Mutating a two-helix minibinder against a hypersensitive response-inducing protein

A phenylalanine on one of the target's strands, surrounded by other nonpolar side chains, marks the site where this minibinder was modelled. The target is a hypersensitive response-inducing protein from Leotiomycetes, possibly a single domain of it. All structures and changes in binding here were predicted, and none was measured.

Target sequence: MRLTTTTTTTSIFTLLLSTTSAAPAPQTTVTPGAPTPWSVTDFKFGCSPAGCTYDFSISGPFTGGVGPAFSTSCSGSDLQNKMVPCAKPEILANLVPTDKGLVLQVNRFEPQSNGDTAVMSGNATAAPSGEPAFESFTIEAHSYGVIIS

Starting binder: NESEKERKARLRKQIKEVKEFIEQASIMLTDALERLESGEGDAEETMEWIEFGLRLLKVLMKRLKELKEELAQ

Predicted starting complex, target first:
């Protein structure tokens, strides 16, 4: 656990925190994909006077998913709306407090051999309001598309 | 047939998305630089992620400029 490495500040760009389902405007053939399941396991969430922390493992895609398989661990502190890199830094996570509970958002940036970047994103409720966090759940990830170099 | 209003709305949405990806590319790059500075992890692998973050940021910034120019038309 590297708490000091997870405190990256991104406040300069926080004005544009909302994630959309639309691909960034690469004009190449982006096939809207079927949702790709990513598996979250060992999800832990806890709060103390010093703040809230979370950690989990995530893996996918499985058969029929988009992109090569991956497996990593992610952790963060505080419930601020900011993305935090996982152990694999091309995968970023954000635990977002909402009126309906805590929503885990995950983005995956994948370098392609031709220099392009594939982008996948998904979210799922990790802890409904008034209920304990789920220890395991699925994120249905969707393709944003390919960013052409 | 896309109206002028619809075109501008689409472009503004695309600009917002690119700005969000620029922010995330910047976060990845900053984190990799901090790991390299602290000596955490494999240095060669970390340098590969720095190179990736720089390339991604360059492409996204170029795309942002193109979208802003198109919106101004």
């Amino acid at each position: 656990m590297r708490l000091t490495t997870t405190t990256t500040t991104t406040s300069i760009f926080t004005l544009l925190l909302s994630t959309t389902s639309a691909a960034p405007a690469p004009q190449t053939t982006v096939t809207p994909g079927a949702p790709t399941p990513w598996s979250v396991t060992d999800f832990k969430f806890g709060c103390s006077p010093a703040g809230c922390t979370y950690d989990f493992s995530i893996s996918g895609p499985f058969t029929g998913g988009v992109g090569p398989a991956f497996s990593t661990s992610c952790s963060g502190s505080d419930l601020q709306n900011k993305m935090v890199p996982c152990a694999k830094p091309e995968i970023l996570a954000n635990l977002v407090p909402t009126d309906k509970g805590l929503v885990l958002q995950v983005n995956r940036f994948e370098p392609q051999s031709n220099g392009d970047t594939a982008v996948m994103s998904g979210n799922a409720t990790a802890a409904p309001s008034g209920e304990p966090a789920f220890e395991s759940f699925t994120i249905e990830a969707h393709s944003y598309g390919v960013i052409i170099s | 047939n896309e109206s002028e209003k619809e075109r501008k709305a689409r472009l503004r949405k695309q600009i917002k998305e690119v700005k969000e990806f620029i922010e995330q590319a910047s976060i990845m790059l900053t984190d990799a630089l901090e790991r390299l500075e602290s000596g955490e992890g494999d240095a060669e692998e970390t340098m590969e992620w720095i190179e990736f973050g720089l390339r991604l940021l360059k492409v996204l910034m170029k795309r942002l400029k193109e979208l802003k120019e198109e919106l101004a038309q």

In the starting model, binder Phe21, Gln24 and Met28 on helix 1 and Phe52 and Leu56 on helix 2 converged on that phenylalanine, target Phe109. Binder Gln24 also hydrogen-bonded to target Asn107. Every mutation was made in the binder, on the running best.

Trial 1. Q14H produced essentially unaltered predicted binding. Neither glutamine nor histidine at this helix 1 position kept a steady contact with the target, although the binder shifted. The starting design remained the running best.

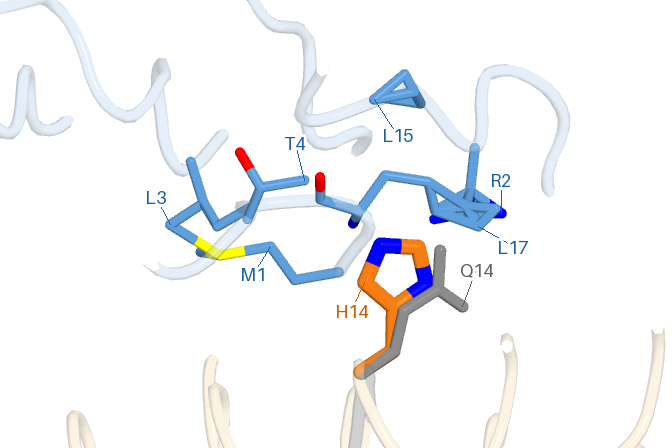
Q14H near target Met1, Arg2 and Leu3, with the old binder laid onto the new pose and, as in all close-ups, the old side chain gray, the new one orange and target residues blue. Dashes in these pictures mark polar contacts in a single prediction; a bond that most other predictions lack is treated as absent in the text.

Trial 2. Relative to the running best, K13N+K16Y+V18T+L60E was predicted to favor complex formation. On helix 1, positions 13 and 18 stayed off the interface, while Tyr16 grazed target Tyr144. On helix 2, Glu60 lay against target Ile147, as leucine had. The binder shifted, its Glu20 gaining a hydrogen bond to Tyr144 and its Phe21 reaching Ile147. This trial could not apportion the credit, and all four mutations were carried forward.

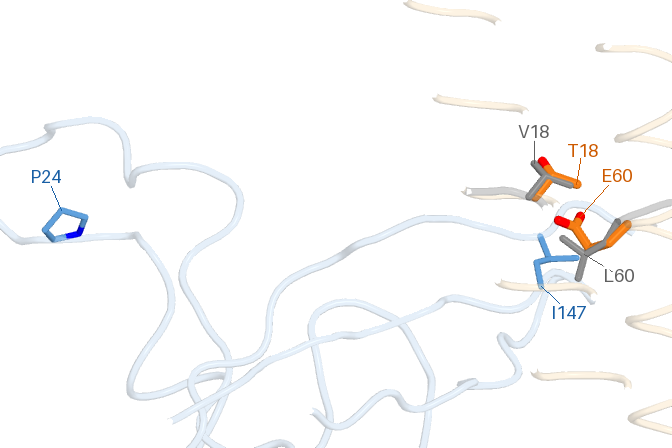
L60E and V18T, with target Pro24 and Ile147.

Trial 3. Once Y16M+E17V+M28Y+E48W was introduced, the design became a far weaker binder in the prediction. No reliable placement emerged. Binder Met28 had rested on target Pro89, Glu90, Leu92 and Phe109, whereas positions 16 and 17 had only brushed Tyr144 and position 48 had been free. A rigid tyrosine may have fitted poorly in place of flexible methionine, but it was not tested alone.

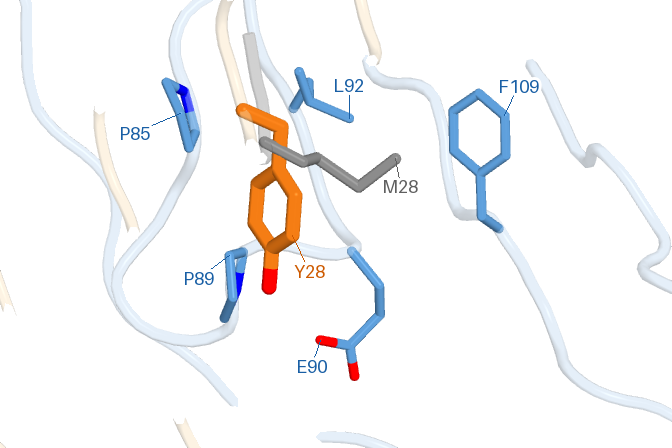
M28Y laid onto the earlier pose, with target Pro89, Glu90, Leu92 and Phe109.

Trial 4. The computed effect of E17K+F21Y+Q24E+F52M was strongly unfavorable for binding. Binder Tyr21 kept target Phe109 and Val119 but lost Tyr144 and Ile147, and Met52 gave up Phe109 and Thr117, lying instead against Glu90 and Pro111. Glu24 preserved the hydrogen bond to target Asn107, while Lys17 made no lasting contact. In the shifted pose, binder Arg55 bonded to the backbone of target Gly115, but Glu20 lost its bond to Tyr144. Thinner nonpolar packing was a plausible cause.

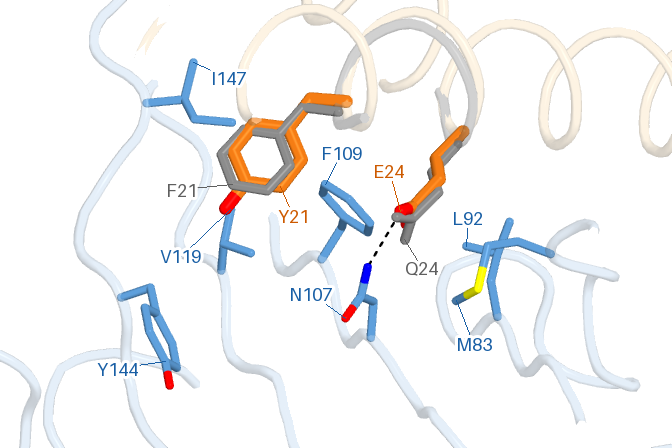
Q24E and F21Y, with the old binder laid onto the new pose, near target Asn107, Phe109, Val119 and Tyr144.

Trial 5. Following L56I+V59A, the target was predicted to be bound better than by the running best. Binder Ile56 retained leucine's partners, target Phe109, Thr117 and Ile147. Ala59 merely skimmed the target's C-terminal Ile147, Ile148 and Ser149, where valine had pressed on Ile147 and Ser149. Binder Phe52 gained target Glu90, and Arg55 gained Ser149, so the smaller side chain perhaps let helix 2 settle. Both mutations were kept.

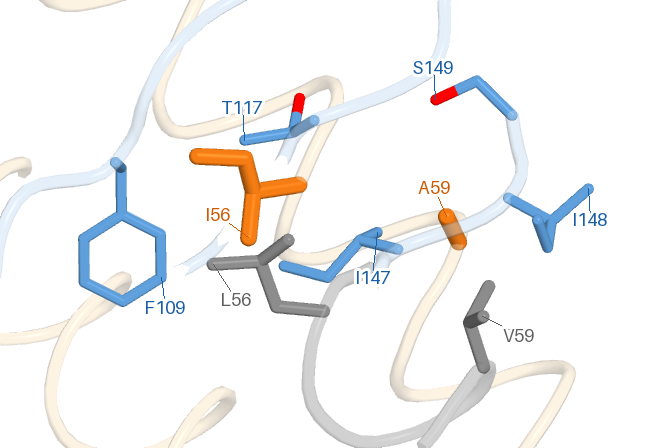
L56I and V59A, with target Phe109, Thr117 and Ile147 to Ser149.

Trial 6. What F21I+M28F+E45Y+E48K produced was much weaker predicted binding. Binder Ile21 no longer reached target Val119, and Phe28 held Pro89 but lost Glu90 and Phe109. On helix 2, Tyr45 and Lys48 gave up the glutamates' contacts with target Ala22 and Ala23, including a backbone hydrogen bond. The pose shifted and the bond from binder Glu20 to target Tyr144 disappeared. The losses were too widespread to blame on one mutation.

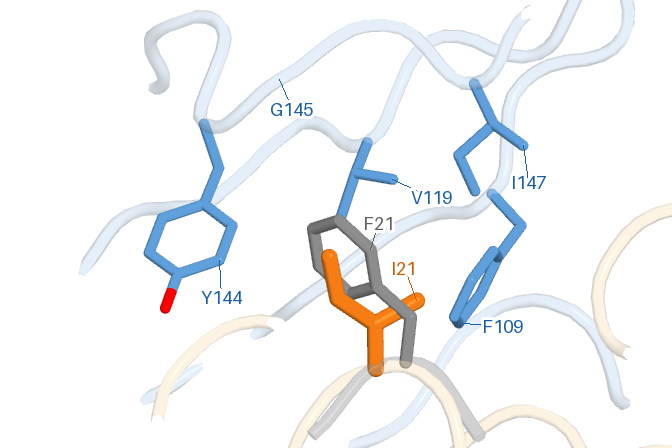
F21I, with target Phe109, Val119, Tyr144 and Ile147.

Trial 7. Compared with the running best, A59I+E60Q appeared to disfavor the modelled complex. Binder Ile59 pressed against target Ile147 and Ser149, Gln60 stayed on Ile147, and Arg55 lost Ser149. More contact at position 59 thus did not rescue the pair, and either the added bulk or the lost charge could have been responsible.

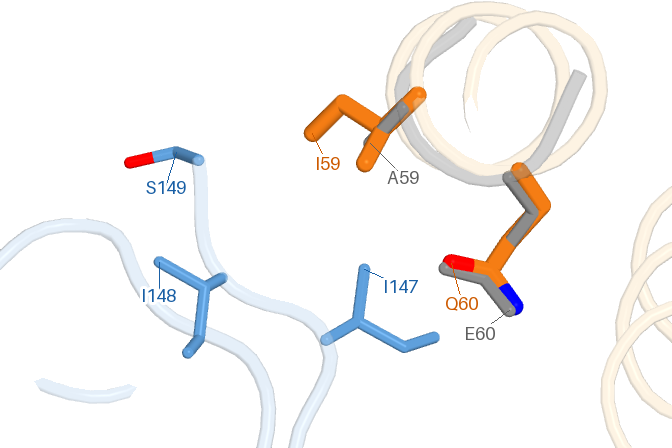
A59I and E60Q, with target Ile147, Ile148 and Ser149.

Trial 8. With W49D, the design became a tighter binder by prediction. The helix 2 tryptophan had touched target Ala22, Ala23, Pro24 and Pro89. Aspartate kept only Pro89 and sat near the like-charged target Glu90. Binder Met28 also lost Pro89, and Arg35 lost its hydrogen bonds to the backbone of target Cys86 and Ala87. These contacts did not explain the gain, but W49D joined the running best.

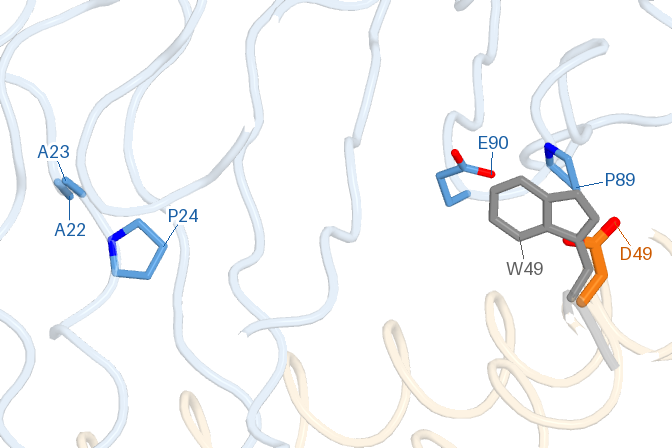
W49D, with target Ala22, Ala23, Pro24, Pro89 and Glu90.

Trial 9. The predicted effect of E60R on binding was severely unfavorable. Binder Glu60 had lain against target Ile147, and with arginine the binder could not be placed with confidence. The reversed charge or the longer side chain may have been at fault.

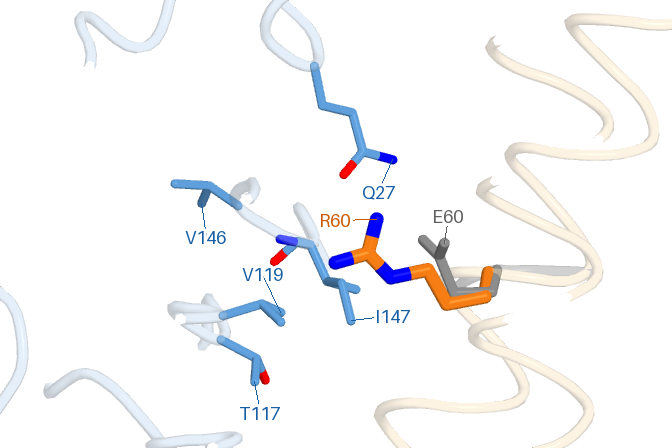
E60R laid onto the earlier pose, with target Thr117, Val119, Val146 and Ile147.

Trial 10. After E60L, the target was expected to be bound far worse than by the running best. Leucine, the starting residue, still touched target Ile147, but the binder moved. Its Phe21 lost Ile147, its Phe52 lost Thr117, and its Met28 traded Leu92 for Pro89. Although leucine looked the natural partner for isoleucine, glutamate apparently held the binder in a better position. This suggested that L60E had contributed in trial 2.

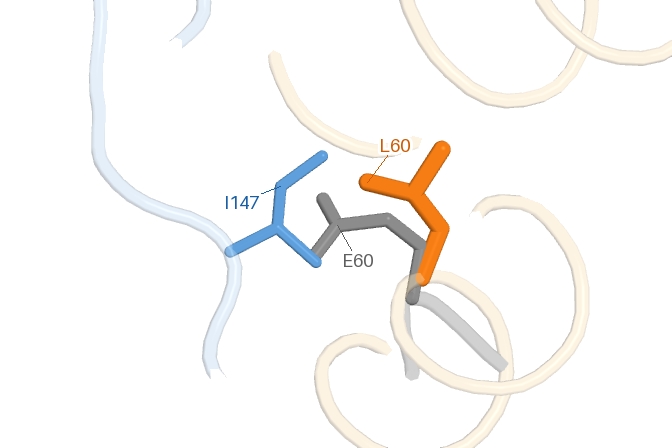
E60L beside target Ile147, with the old binder laid onto the new pose.

Trial 11. E23A+R55Y produced far weaker computed binding. No dependable pose was found, although binder Glu23 had only grazed target Lys82, and Arg55 had lightly touched Pro111, Gly115 and Ser149. Losing a charge attraction to Lys82 or adding a ring at the rim might have mattered, but such light contacts hardly accounted for so large a drop.

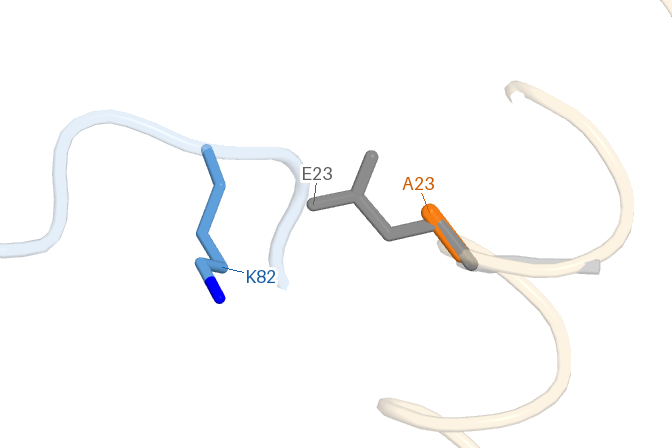
E23A laid onto the earlier pose, with target Lys82.

Trial 12. Relative to the running best, A59R was predicted to disfavor complex formation strongly. The model no longer settled on a placement. Binder Ala59 had just reached the target's last residues, Ile147 to Ser149, and there was probably too little room for arginine, in keeping with trials 5 and 7.

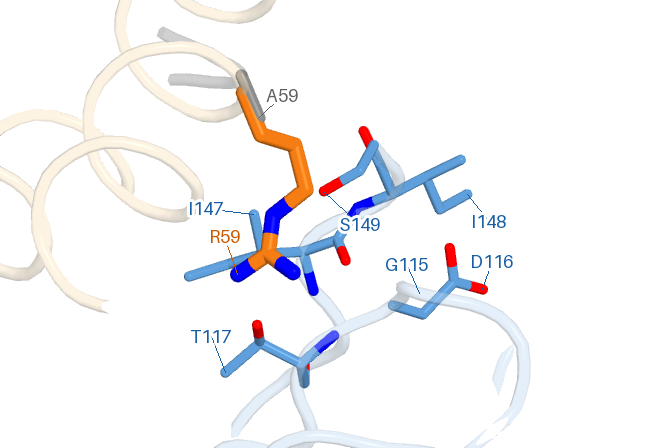
A59R laid onto the earlier pose, with target Gly115 to Thr117 and Ile147 to Ser149.

Trial 13. Once E66Q was introduced, the design was predicted to be neither appreciably tighter nor weaker. This position, late in helix 2, had no steady target contact with either residue, so its charge seemed to matter little. Glu66 was retained.

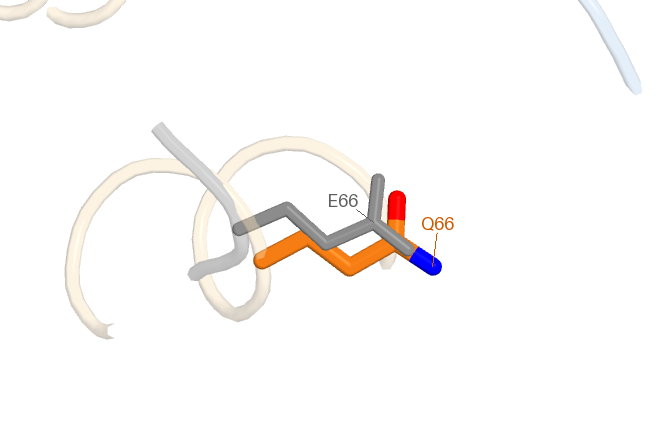
E66Q, with no target residue close enough to be drawn.

Trial 14. The modelled effect of N13R+D49M+A59I+E60L was highly unfavorable for binding. Binder Arg13 stayed clear of the target, Met49 lay against target Glu90, Ile59 met Ile147 and Ser149, and Leu60 remained on Ile147. The shifted binder gained contacts around target Ala87 and Pro89, but its Phe21 lost Phe109 and Ile147, and its Met28 lost Leu92. E60L alone had caused a large drop, so the others could not be judged.

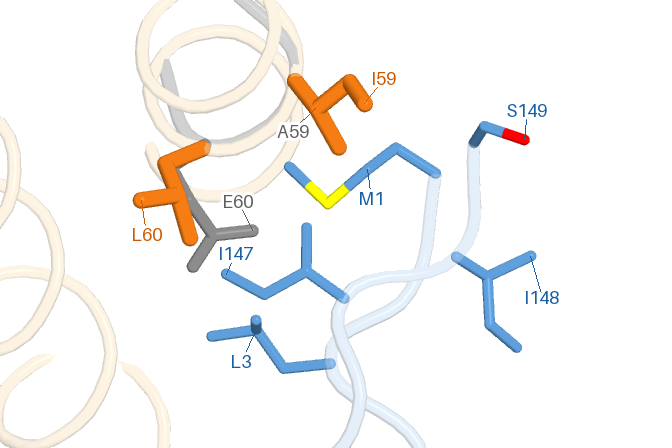
A59I and E60L, with the old binder laid onto the new pose, near target Ile147 to Ser149.

Trial 15. Following F52W, the target was predicted to be held much more poorly than by the running best. Binder Phe52 had fitted among target Glu90, Phe109, Pro111 and Thr117, whereas tryptophan yielded no trustworthy pose. The larger ring probably overfilled a space suited to phenylalanine.

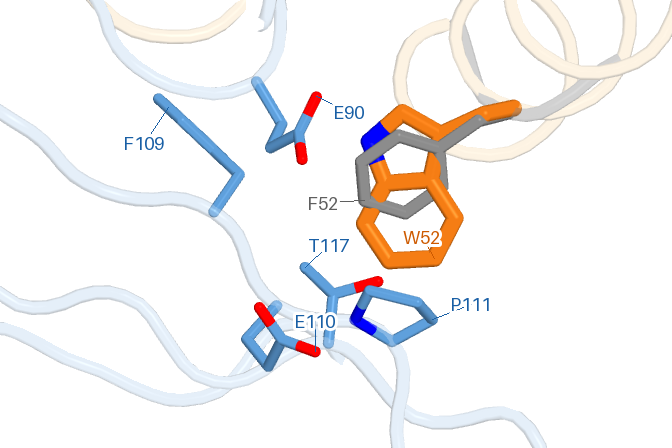
F52W laid onto the earlier pose, with target Glu90, Phe109, Pro111 and Thr117.

Trial 16. What M28F+A59R produced was far weaker modelled binding. The binder's placement became uncertain. Its Met28 had lain on target Glu90, Leu92 and Phe109, and its Ala59 beside the target's C-terminus. Since A59R alone had done as much, this said little about phenylalanine at position 28.

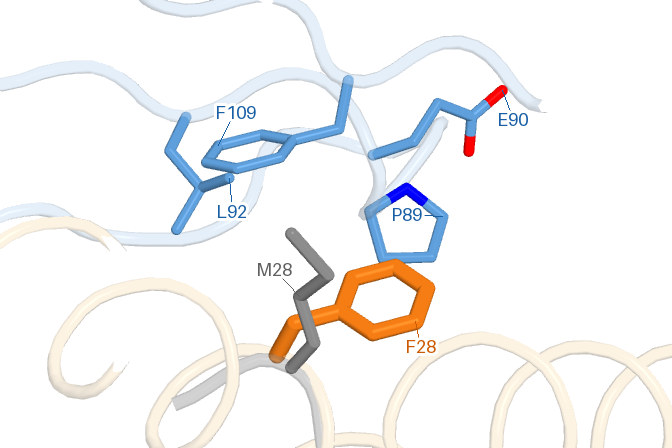
M28F laid onto the earlier pose, with target Pro89, Glu90, Leu92 and Phe109.

Trial 17. Against the running best, E17A+M28I+A59V+E60P seemed to disfavor the predicted complex heavily. No convincing arrangement was found. The mutations altered the binder's contacts with target Tyr144, Phe109 and Ile147 all at once. Proline, which removed the acid at position 60 and tends to disrupt helices, was a likely but unproven culprit.

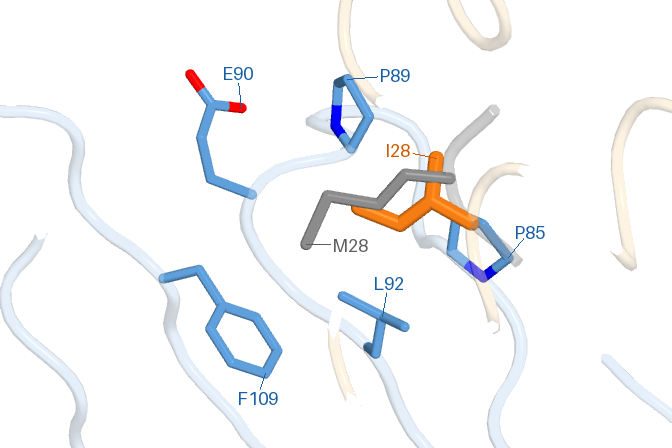
M28I, with target Pro85, Pro89, Glu90, Leu92 and Phe109.

Trial 18. With A59R+R63S, the design became a much weaker binder in the computation. Again it could not be positioned reliably. Binder Arg63 had made no steady target contact, and removing this nearby positive charge did not rescue arginine at position 59, beside the target's C-terminus.

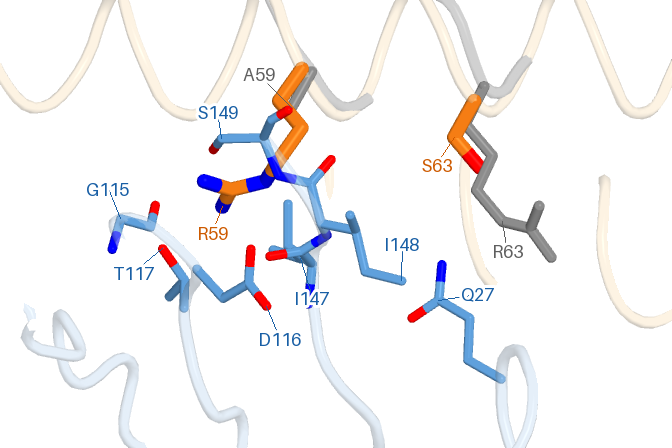
A59R and R63S laid onto the earlier pose, with target Thr117 and Ile147 to Ser149.

Trial 19. The predicted effect of N13K was roughly neutral for binding. Neither asparagine nor the restored lysine engaged the target, suggesting that K13N had contributed little in trial 2. Asn13 stayed.

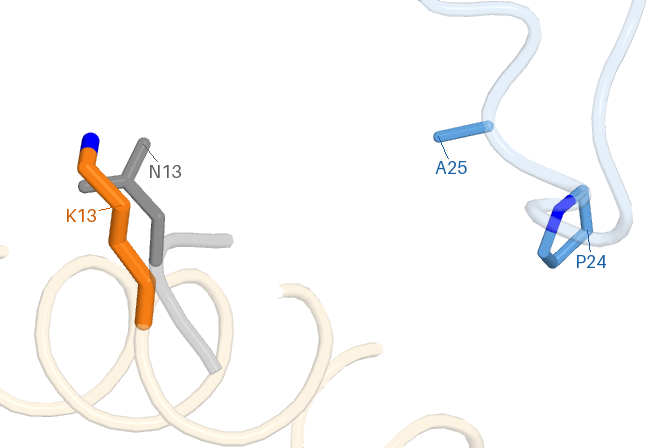
N13K, with target Pro24 and Ala25.

The overall best was the design from trial 8, carrying K13N+K16Y+V18T+W49D+L56I+V59A+L60E. It was predicted to bind far better than the start, with a confidently modelled interface.

Final binder: NESEKERKARLRNQIYETKEFIEQASIMLTDALERLESGEGDAEETMEDIEFGLRILKAEMKRLKELKEELAQ

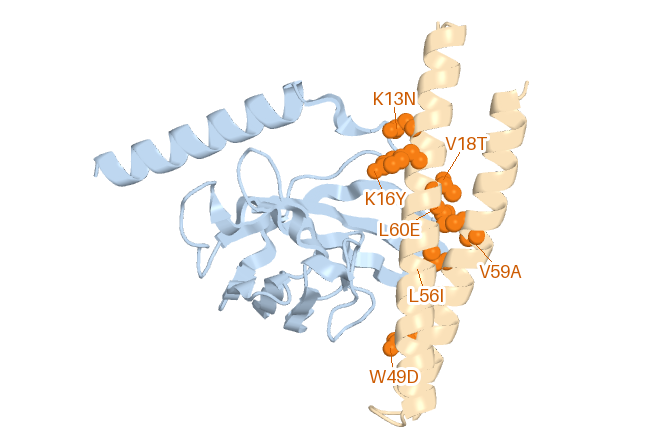
The final complex, with the target pale blue, the binder pale orange and side chains that differ from the start as orange spheres.

The predictions favored a close-fitting nonpolar cluster around target Phe109. On the binder's helix 1, this meant phenylalanine at 21, spanning to Val119, Tyr144 and Ile147, and methionine at 28, against Leu92, though neither position was varied alone. Binder Gln24 hydrogen-bonded to target Asn107, while Ile27 and Asp31 covered Pro85. On helix 2, the predictions favored phenylalanine over tryptophan at 52, and an aliphatic side chain at 56 against target Phe109 and Thr117.

At the binder's edges, they favored aspartate over tryptophan at 49, a small residue at 59 beside the target's C-terminus, and glutamate at 60 against target Ile147. They argued against arginine at 59 or 60, leucine at 60, and assuming that more contact means a better design. The substitutions tried alone at binder positions 13, 14 and 66, away from the interface, made little predicted difference.